Q: The target is the acyl-CoA thioester hydrolase YbgC from Planctomycetota: MLTGEIQIRVRYAETDRMGLLHHANYLVYFEQARTELLRGRHASYKELEDQGYFLVVAKAEVKFKNPAHYDDVLTIRTTVTRTSAVRLEHKYEVFRDGVLITEGATTLACVGRDGKLREMPQWLSETK

The starting design is a 64-residue minibinder: MIRLPASDKLLSLSAEYAGDKIIVTVRYEDADGDEHEASEAFPADNPIDAVARSVGGQFVAFRN

Predicted structure:
């Protein structure tokens, strides 16, 4: 299964008044993580979009185990959990100092410029 | 309208398209340790992650 890791340092602007990472900012972190996972395959969402393939988030989920704080360094492990002709699914594991603090999952659907479902290029739908 | 007292603990947030709506579901733990689930439907005229951020902001505000 394709997996990768990135590190993100929590910035002040991403936190609330108590210095806790705003929980919805995890969705931004997940987008960054899956983008870098694809870049490790020497590909980009821009190249897909130029060819008329748009991967849009159809579903997202975040489970919070422990809060993250300003200036924490988070390791985000991203794994492709399922591929089909039209869907790409990821899981996300967020670690602070090796401790799992947050989990997530997204389902992306491939659509064309008209917004209708479109089959992904075979190299992407057969990602292993 | 999903609103949580500051004493409640947000356990999870999910968002999914359902037709022309985005269904946001939260699970939370109240001060007694009991778990609850609440859902709300929003118009799908903004991206799903922007809607989820807006709802999440409400929960953060009530936590204080």
């Amino acid at each position: 299964m394709l997996t990768g890791e990135i590190q993100i340092r929590v910035r002040y602007a991403e936190t609330d008044r108590m210095g806790l990472l705003h929980h919805a900012n995890y969705l931004v972190y997940f987008e960054q993580a899956r983008t870098e996972l694809l870049r490790g395959r020497h590909a980009s969402y821009k190249e897909l979009e130029d060819q008329g393939y748009f991967l849009v988030v159809a579903k997202a989920e975040v489970k919070f185990k422990n809060p993250a704080h300003y200036d924490d360094v988070l390791t985000i492990r991203t794994t492709v959990t399922r591929t089909s002709a039209v869907r790409l699914e990821h899981k996300y594991e967020v670690f602070r100092d090796g401790v799992l603090i947050t989990e997530g999952a997204t389902t992306l659907a491939c659509v064309g410029r008209d917004g209708k479902l479109r089959e992904m290029p075979q190299w992407l739908s057969e990602t292993k | 309208m999903i609103r949580l007292p500051a004493s409640d603990k947000l356990l999870s947030l999910s968002a999914e398209y359902a037709g022309d709506k985005i269904i946001v579901t939260v699970r939370y733990e109240d001060a007694d340790g009991d778990e609850h689930e609440a859902s709300e439907a929003f118009p799908a005229d903004n991206p799903i992650d922007a809607v989820a951020r807006s709802v999440g902001g409400q929960f953060v505000a009530f936590r204080n």

Where does it sit on the target?

A: Its first strand runs along the target strand spanning Val57 to Phe64. Binder Leu11, Leu13, Ala15 and Tyr17 form backbone hydrogen bonds with target Phe64, Val62, Ala60 and Ala58, respectively. Nearby lies a helical part of the target carrying His23, Ala24 and Leu27, and binder Leu10 rests against both His23 and Phe64. All structures and outcomes here are predictions, with no affinity measurements behind them.

Q: What does G56L, in the binder's helix, do?

A: It is expected to help. Gly56 has no lasting contact with the target, whereas leucine reaches target His23, Ala24, Leu27 and Phe64, probably covering a largely nonpolar patch between helix and strand. The binder also shifts, its Glu16 forming a salt bridge with target Lys59 and its Arg53 meeting target Leu27. This mutant becomes the template, the best design so far, on which further mutations are made and judged.

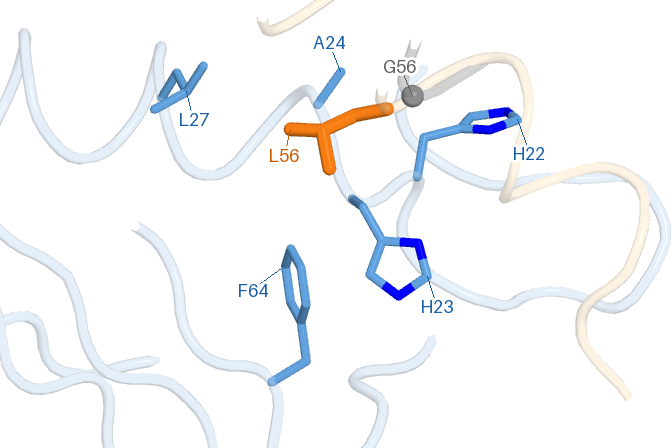
G56L, with the old residue in gray, the new side chain in orange and target His22, His23, Ala24, Leu27 and Phe64 in blue. The close-ups each come from a single predicted structure, whose polar contacts are dashed; the discussion ignores those that don't recur across predictions.

Q: What about the isomer at that position, L56I?

A: That is expected to hurt. Isoleucine still touches target His23 and Ala24 but loses Leu27 and Phe64. It is just as hydrophobic as leucine, so the likely problem is shape: it branches next to the backbone and carries less bulk at its tip. Leu56 stays.

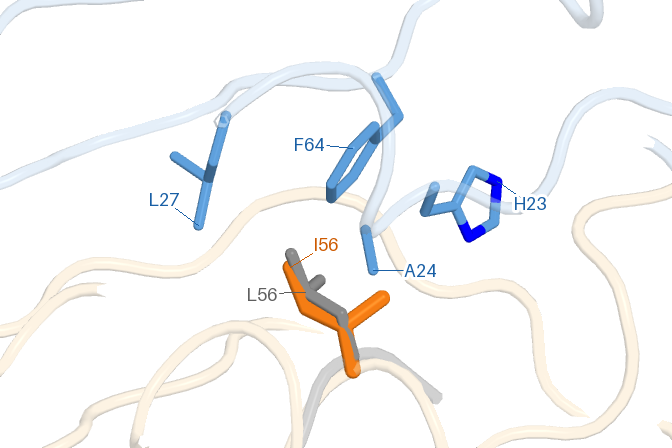
L56I beside target His23, Ala24, Leu27 and Phe64.

Q: How does A61S, in the loop after the helix, fare?

A: No real change is expected. Ala61 has no steady partner, while serine lies against target Leu20 and hydrogen-bonds to the backbone of target Leu21. That bond may only repay the cost of taking the hydroxyl away from water. The template keeps alanine.

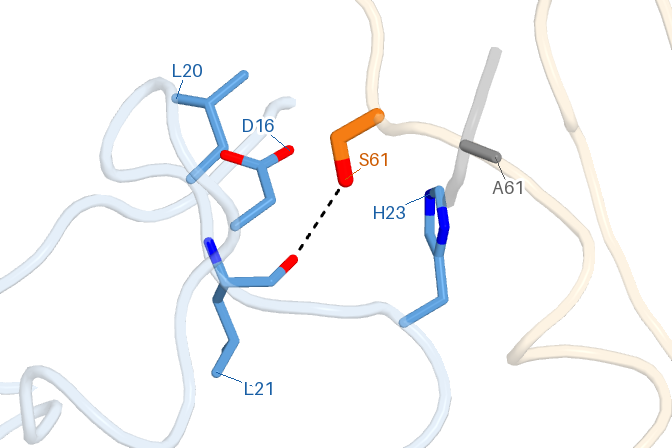
A61S near target Asp16, Leu20, Leu21 and His23, with the old binder overlaid on the new pose.

Q: And its neighbor, F62W?

A: It should make little difference, and it is not kept. Binder Phe62 does not engage the target consistently, and the larger tryptophan only grazes target His23, so little of the added ring surface seems to be used.

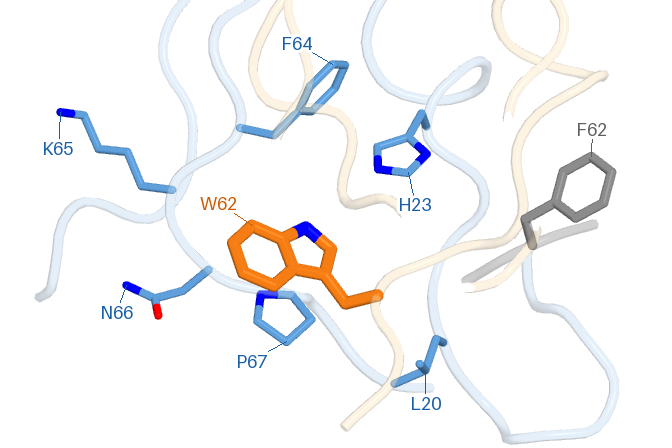
F62W with target Leu20, His23 and Phe64 to Pro67, the old binder superimposed on the new pose.

Q: What happens with A15G, in the pairing strand?

A: This mutation is expected to hurt. The backbone hydrogen bond to target Ala60 survives, so the contacts do not explain the result. Glycine is flexible and generally a poor strand former, which may leave the binder's edge less well ordered.

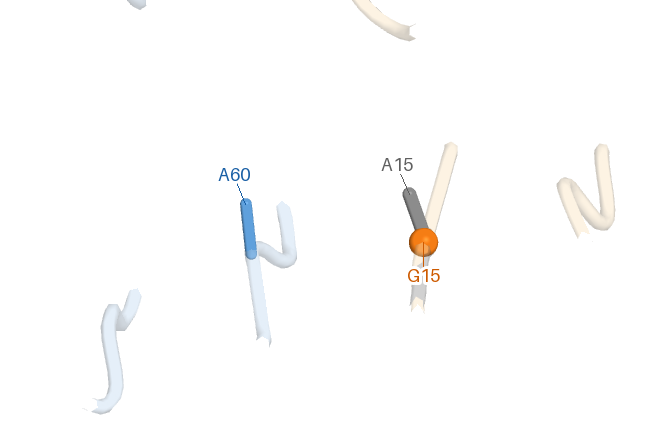
A15G opposite target Ala60.

Q: What about L10Y, earlier in the same strand?

A: Tyrosine is expected to hurt here. Leu10 touches target His23 and Phe64, but Tyr10 keeps only His23. The backbone bond between binder Tyr17 and target Ala58 also goes. A flat ring with a polar tip may fit beside Phe64 less well than leucine does.

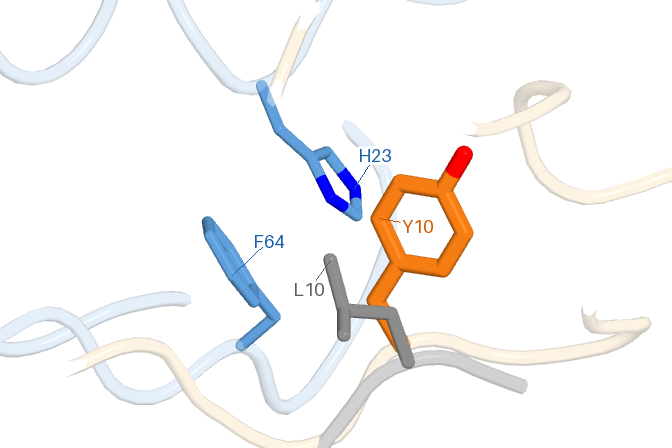
L10Y next to target His23 and Phe64.

Q: Does R63Y, near the binder's C-terminus, change anything?

A: It is expected neither to help nor to hurt, so Arg63 remains. Neither side chain settles against the target. Binder Tyr17 again loses its bond to target Ala58, this time with no evident cost, which suggests that this loss alone does not explain L10Y.

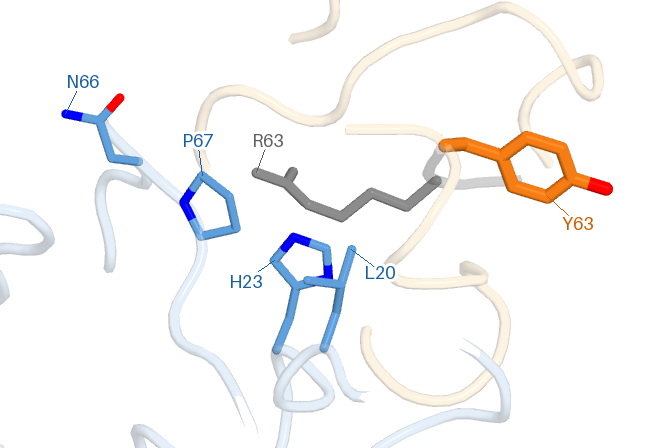
R63Y with target Leu20, His23, Asn66 and Pro67.

Q: Back in the strand, what does L13K do?

A: It is expected to hurt badly. Lysine keeps the backbone bond to target Val62 and adds contact with target His23, but the binder moves. Its Glu16 loses the salt bridge to target Lys59, and its Ile48 and Arg53 part from target Val57 and Ala24, respectively. A charge is plausibly unwelcome so close to target Val62 and Phe64.

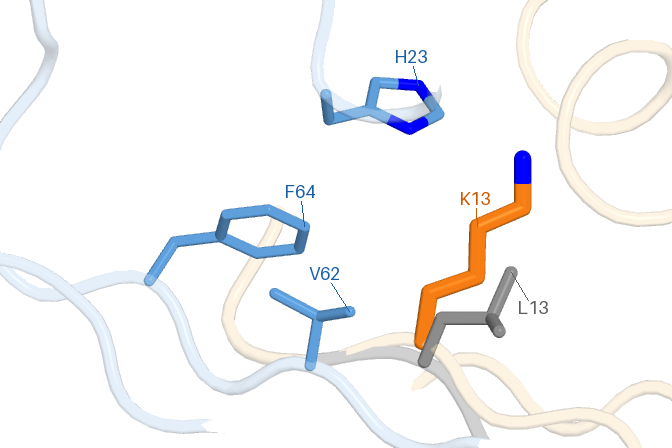
L13K among target His23, Val62 and Phe64.

Q: And an uncharged residue there, L13N?

A: This too is expected to hurt a great deal. The backbone bond to target Val62 is unchanged, so the contacts offer no explanation. Charge cannot be the whole story. More likely, leucine's nonpolar bulk matters, either at the interface or within the binder's own fold.

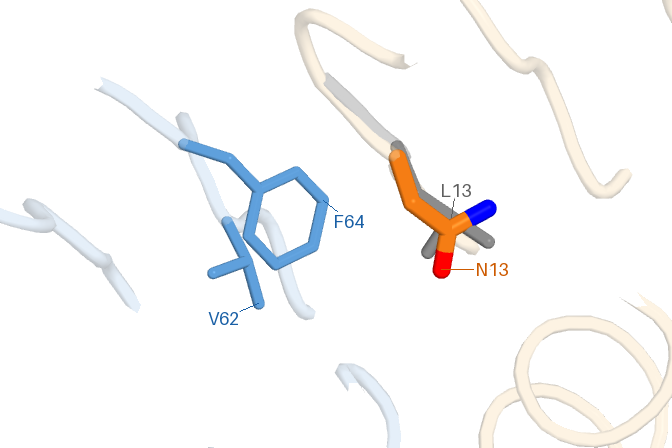
L13N beside target Val62 and Phe64.

Q: How does L10R turn out?

A: Arginine is expected to hurt severely. Leucine's close fit against target His23 and Phe64 gives way to glancing contact with Phe64 and Lys65. Binder Leu11 now leans on target Phe64, but that does not compensate. Together with L10Y, this points to a preference for an aliphatic side chain at position 10.

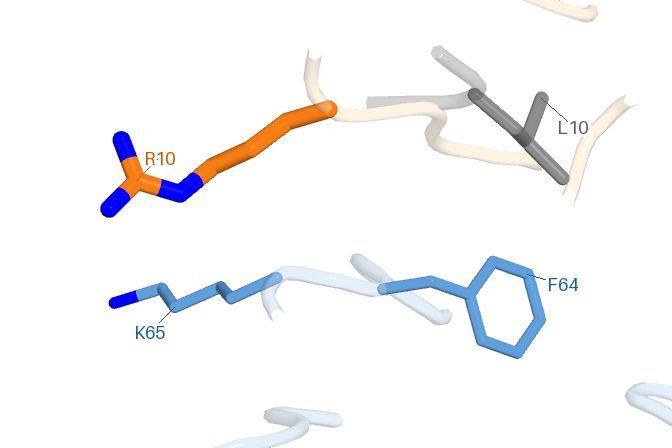
L10R near target Phe64 and Lys65, with the old binder overlaid on the new pose.

Q: What about the same substitution further along, L13R?

A: It is also expected to hurt greatly. The backbone still pairs with target Val62, but binder Leu56 loses contact with target Phe64. Lysine, asparagine and arginine all preserve that pairing and all fare much worse, so the common problem appears to be a polar side chain in place of Leu13.

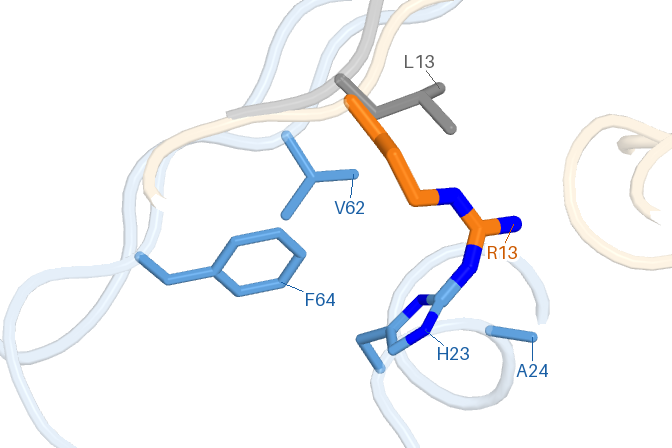
L13R with target His23, Ala24, Val62 and Phe64.

Q: In the helix, what is the effect of R53K?

A: The expected effect is neutral. Lysine lies against target Ala24 and Leu27 as arginine does, presumably through the hydrocarbon stretch that both have. The bond from binder Tyr17 to target Ala58 drops out again. The template still carries only G56L.

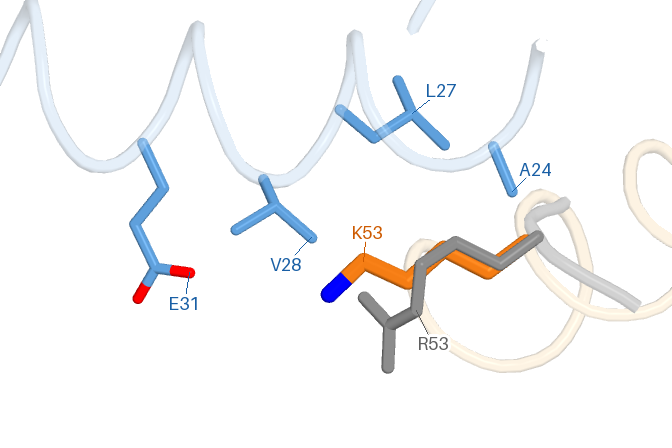
R53K facing target Ala24, Leu27, Val28 and Glu31.

Q: And I48L, earlier in that helix?

A: This one is expected to help. Ile48 touches target Val57, whereas leucine lies against target Ala58 and Lys59, and binder Asp49 takes up the contact with Val57. Moving the branch point outward seems to let the helix cover more of the target strand, although binder Tyr17 loses its backbone bond to Ala58. The template now carries both G56L and I48L.

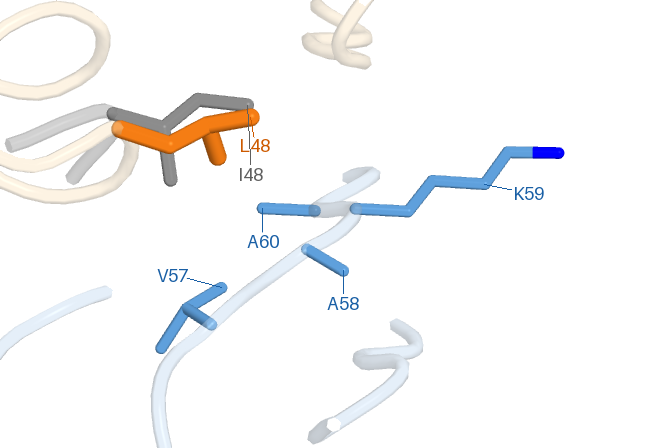
I48L along target Val57, Ala58, Lys59 and Ala60.

Q: What does A61S do on this new template?

A: Once more, no appreciable change is expected. Ala61 now brushes target Asp16 and Leu20, and serine sits more firmly against Leu20. Closer contact here brings no clear gain on either template, so alanine stays.

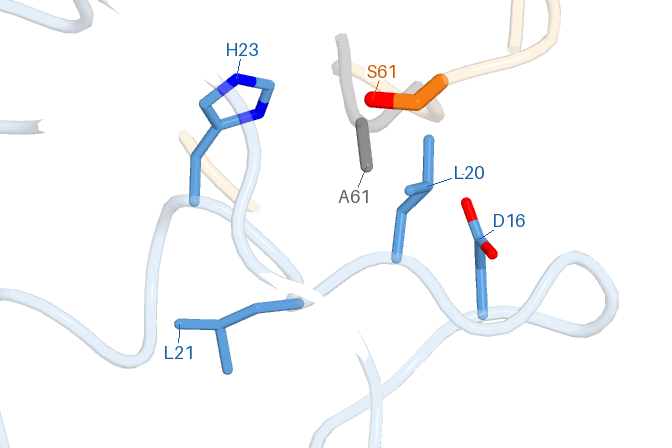
A61S with target Asp16, Leu20, Leu21 and His23.

Q: How about L56T?

A: Threonine is expected to hurt sharply. Leucine's contacts with target His23, Ala24, Leu27 and Phe64 all vanish, and the binder repositions. Its Leu48 leaves target Lys59, and its Asp49 moves away from target Val57 and the similarly charged Glu31.

The binder's strand gains a little: Leu13 meets target Phe64, while Tyr17 touches target Val57 and regains its bond to Ala58. That is not enough. Threonine branches next to the backbone like isoleucine, but is smaller and polar, so it probably suits the patch even less.

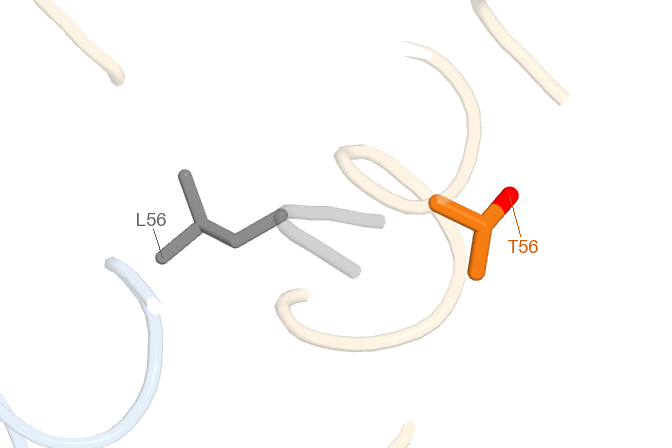
L56T, with the old binder superimposed on the new pose and no target residue near enough to draw.

Q: What does F62W do with Leu48 in place?

A: It is again expected to be neutral. Neither phenylalanine nor tryptophan holds a contact with the target from this loop position, and the template is unchanged.

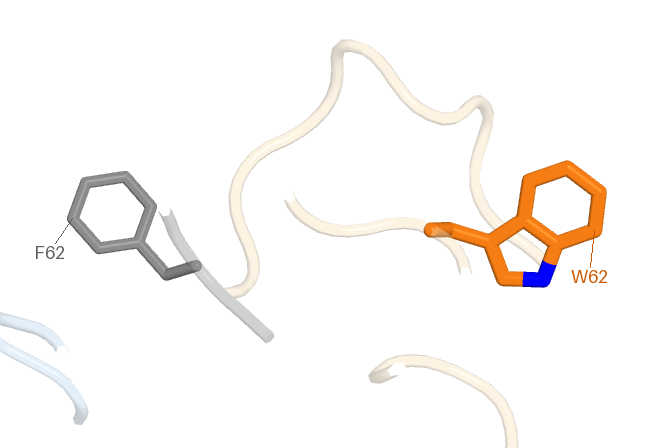
F62W, with no target residue close enough to show.

Q: And F59Y, in the same loop?

A: Predicted binding stays about the same. Binder Phe59 has no stable contact with the target, and adding a hydroxyl to the ring does not create one.

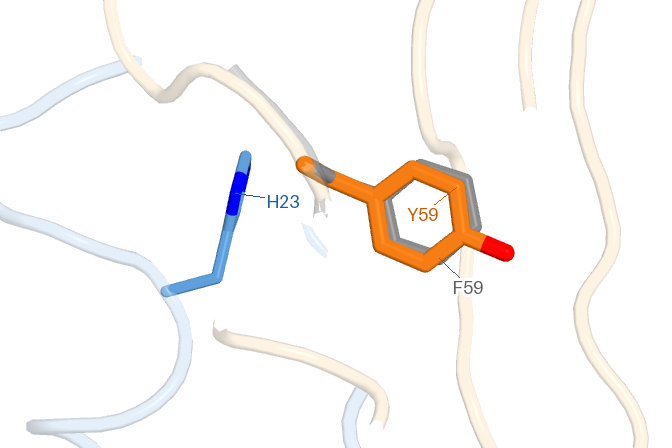
F59Y with target His23.

Q: What comes of E16F, in the strand?

A: Neither help nor harm is expected. Phenylalanine rests against target Lys59, as glutamate does in this template, while binder Ser14 loses contact with target Glu61. The negative charge therefore seems dispensable, despite the salt bridge seen earlier. Glu16 is retained.

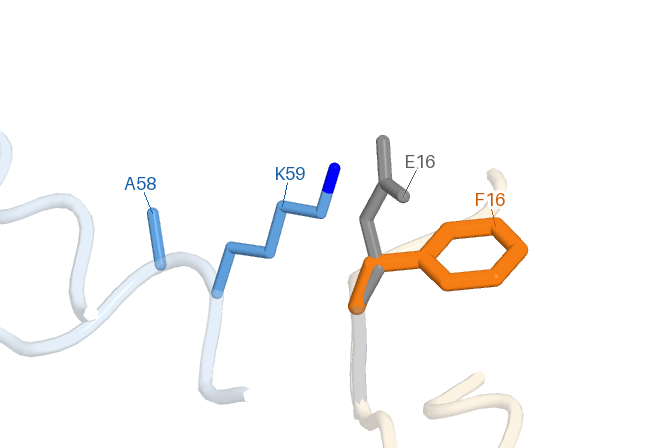
E16F beside target Ala58 and Lys59.

Q: What about a smaller side chain in the loop, F59V?

A: It is expected to leave things much as they are, and it is not adopted. Valine makes no lasting target contact either, though binder Val60 now reaches target His23. Position 59 appears not to need its ring.

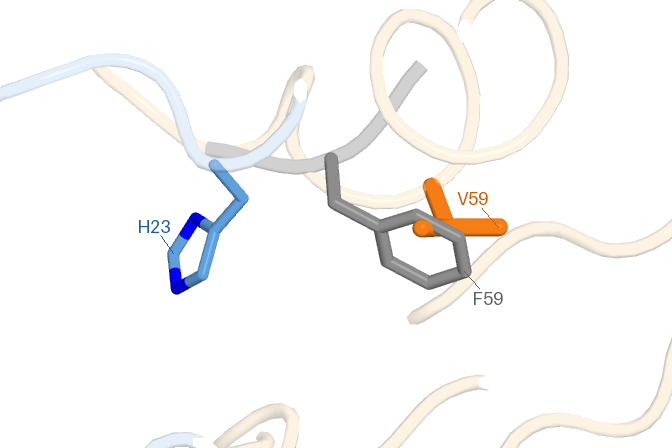
F59V shown with target His23.

Q: Which design comes out best overall?

A: The one carrying I48L and G56L, which is predicted to bind far better than the start and has a confidently modelled interface.

Its sequence is: MIRLPASDKLLSLSAEYAGDKIIVTVRYEDADGDEHEASEAFPADNPLDAVARSVLGQFVAFRN

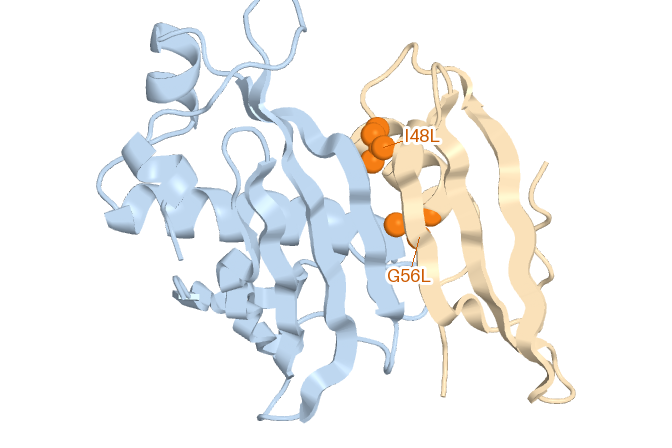
The final complex, with the target in pale blue, the binder in pale orange and the side chains changed by I48L and G56L as orange spheres.

Q: So what does this target want from a binder?

A: The predictions favor a paired strand backed by well-shaped nonpolar side chains. Binder Leu11, Leu13 and Ala15 supply the backbone bonds to target Phe64, Val62 and Ala60, while the bond from binder Tyr17 looks optional. From the helix, Leu56 covers target His23, Ala24, Leu27 and Phe64, and Leu48 meets target Ala58 and Lys59. Leucine is also favored at binder positions 10 and 13, and either arginine or lysine serves at 53.

In the binder, they disfavor polar or charged residues at 13, tyrosine or arginine at 10, glycine at 15, isoleucine at 48, and glycine, isoleucine or threonine at 56. The mutations at position 16 and at loop positions 59, 61, 62 and 63 make little predicted difference, even when they add a contact.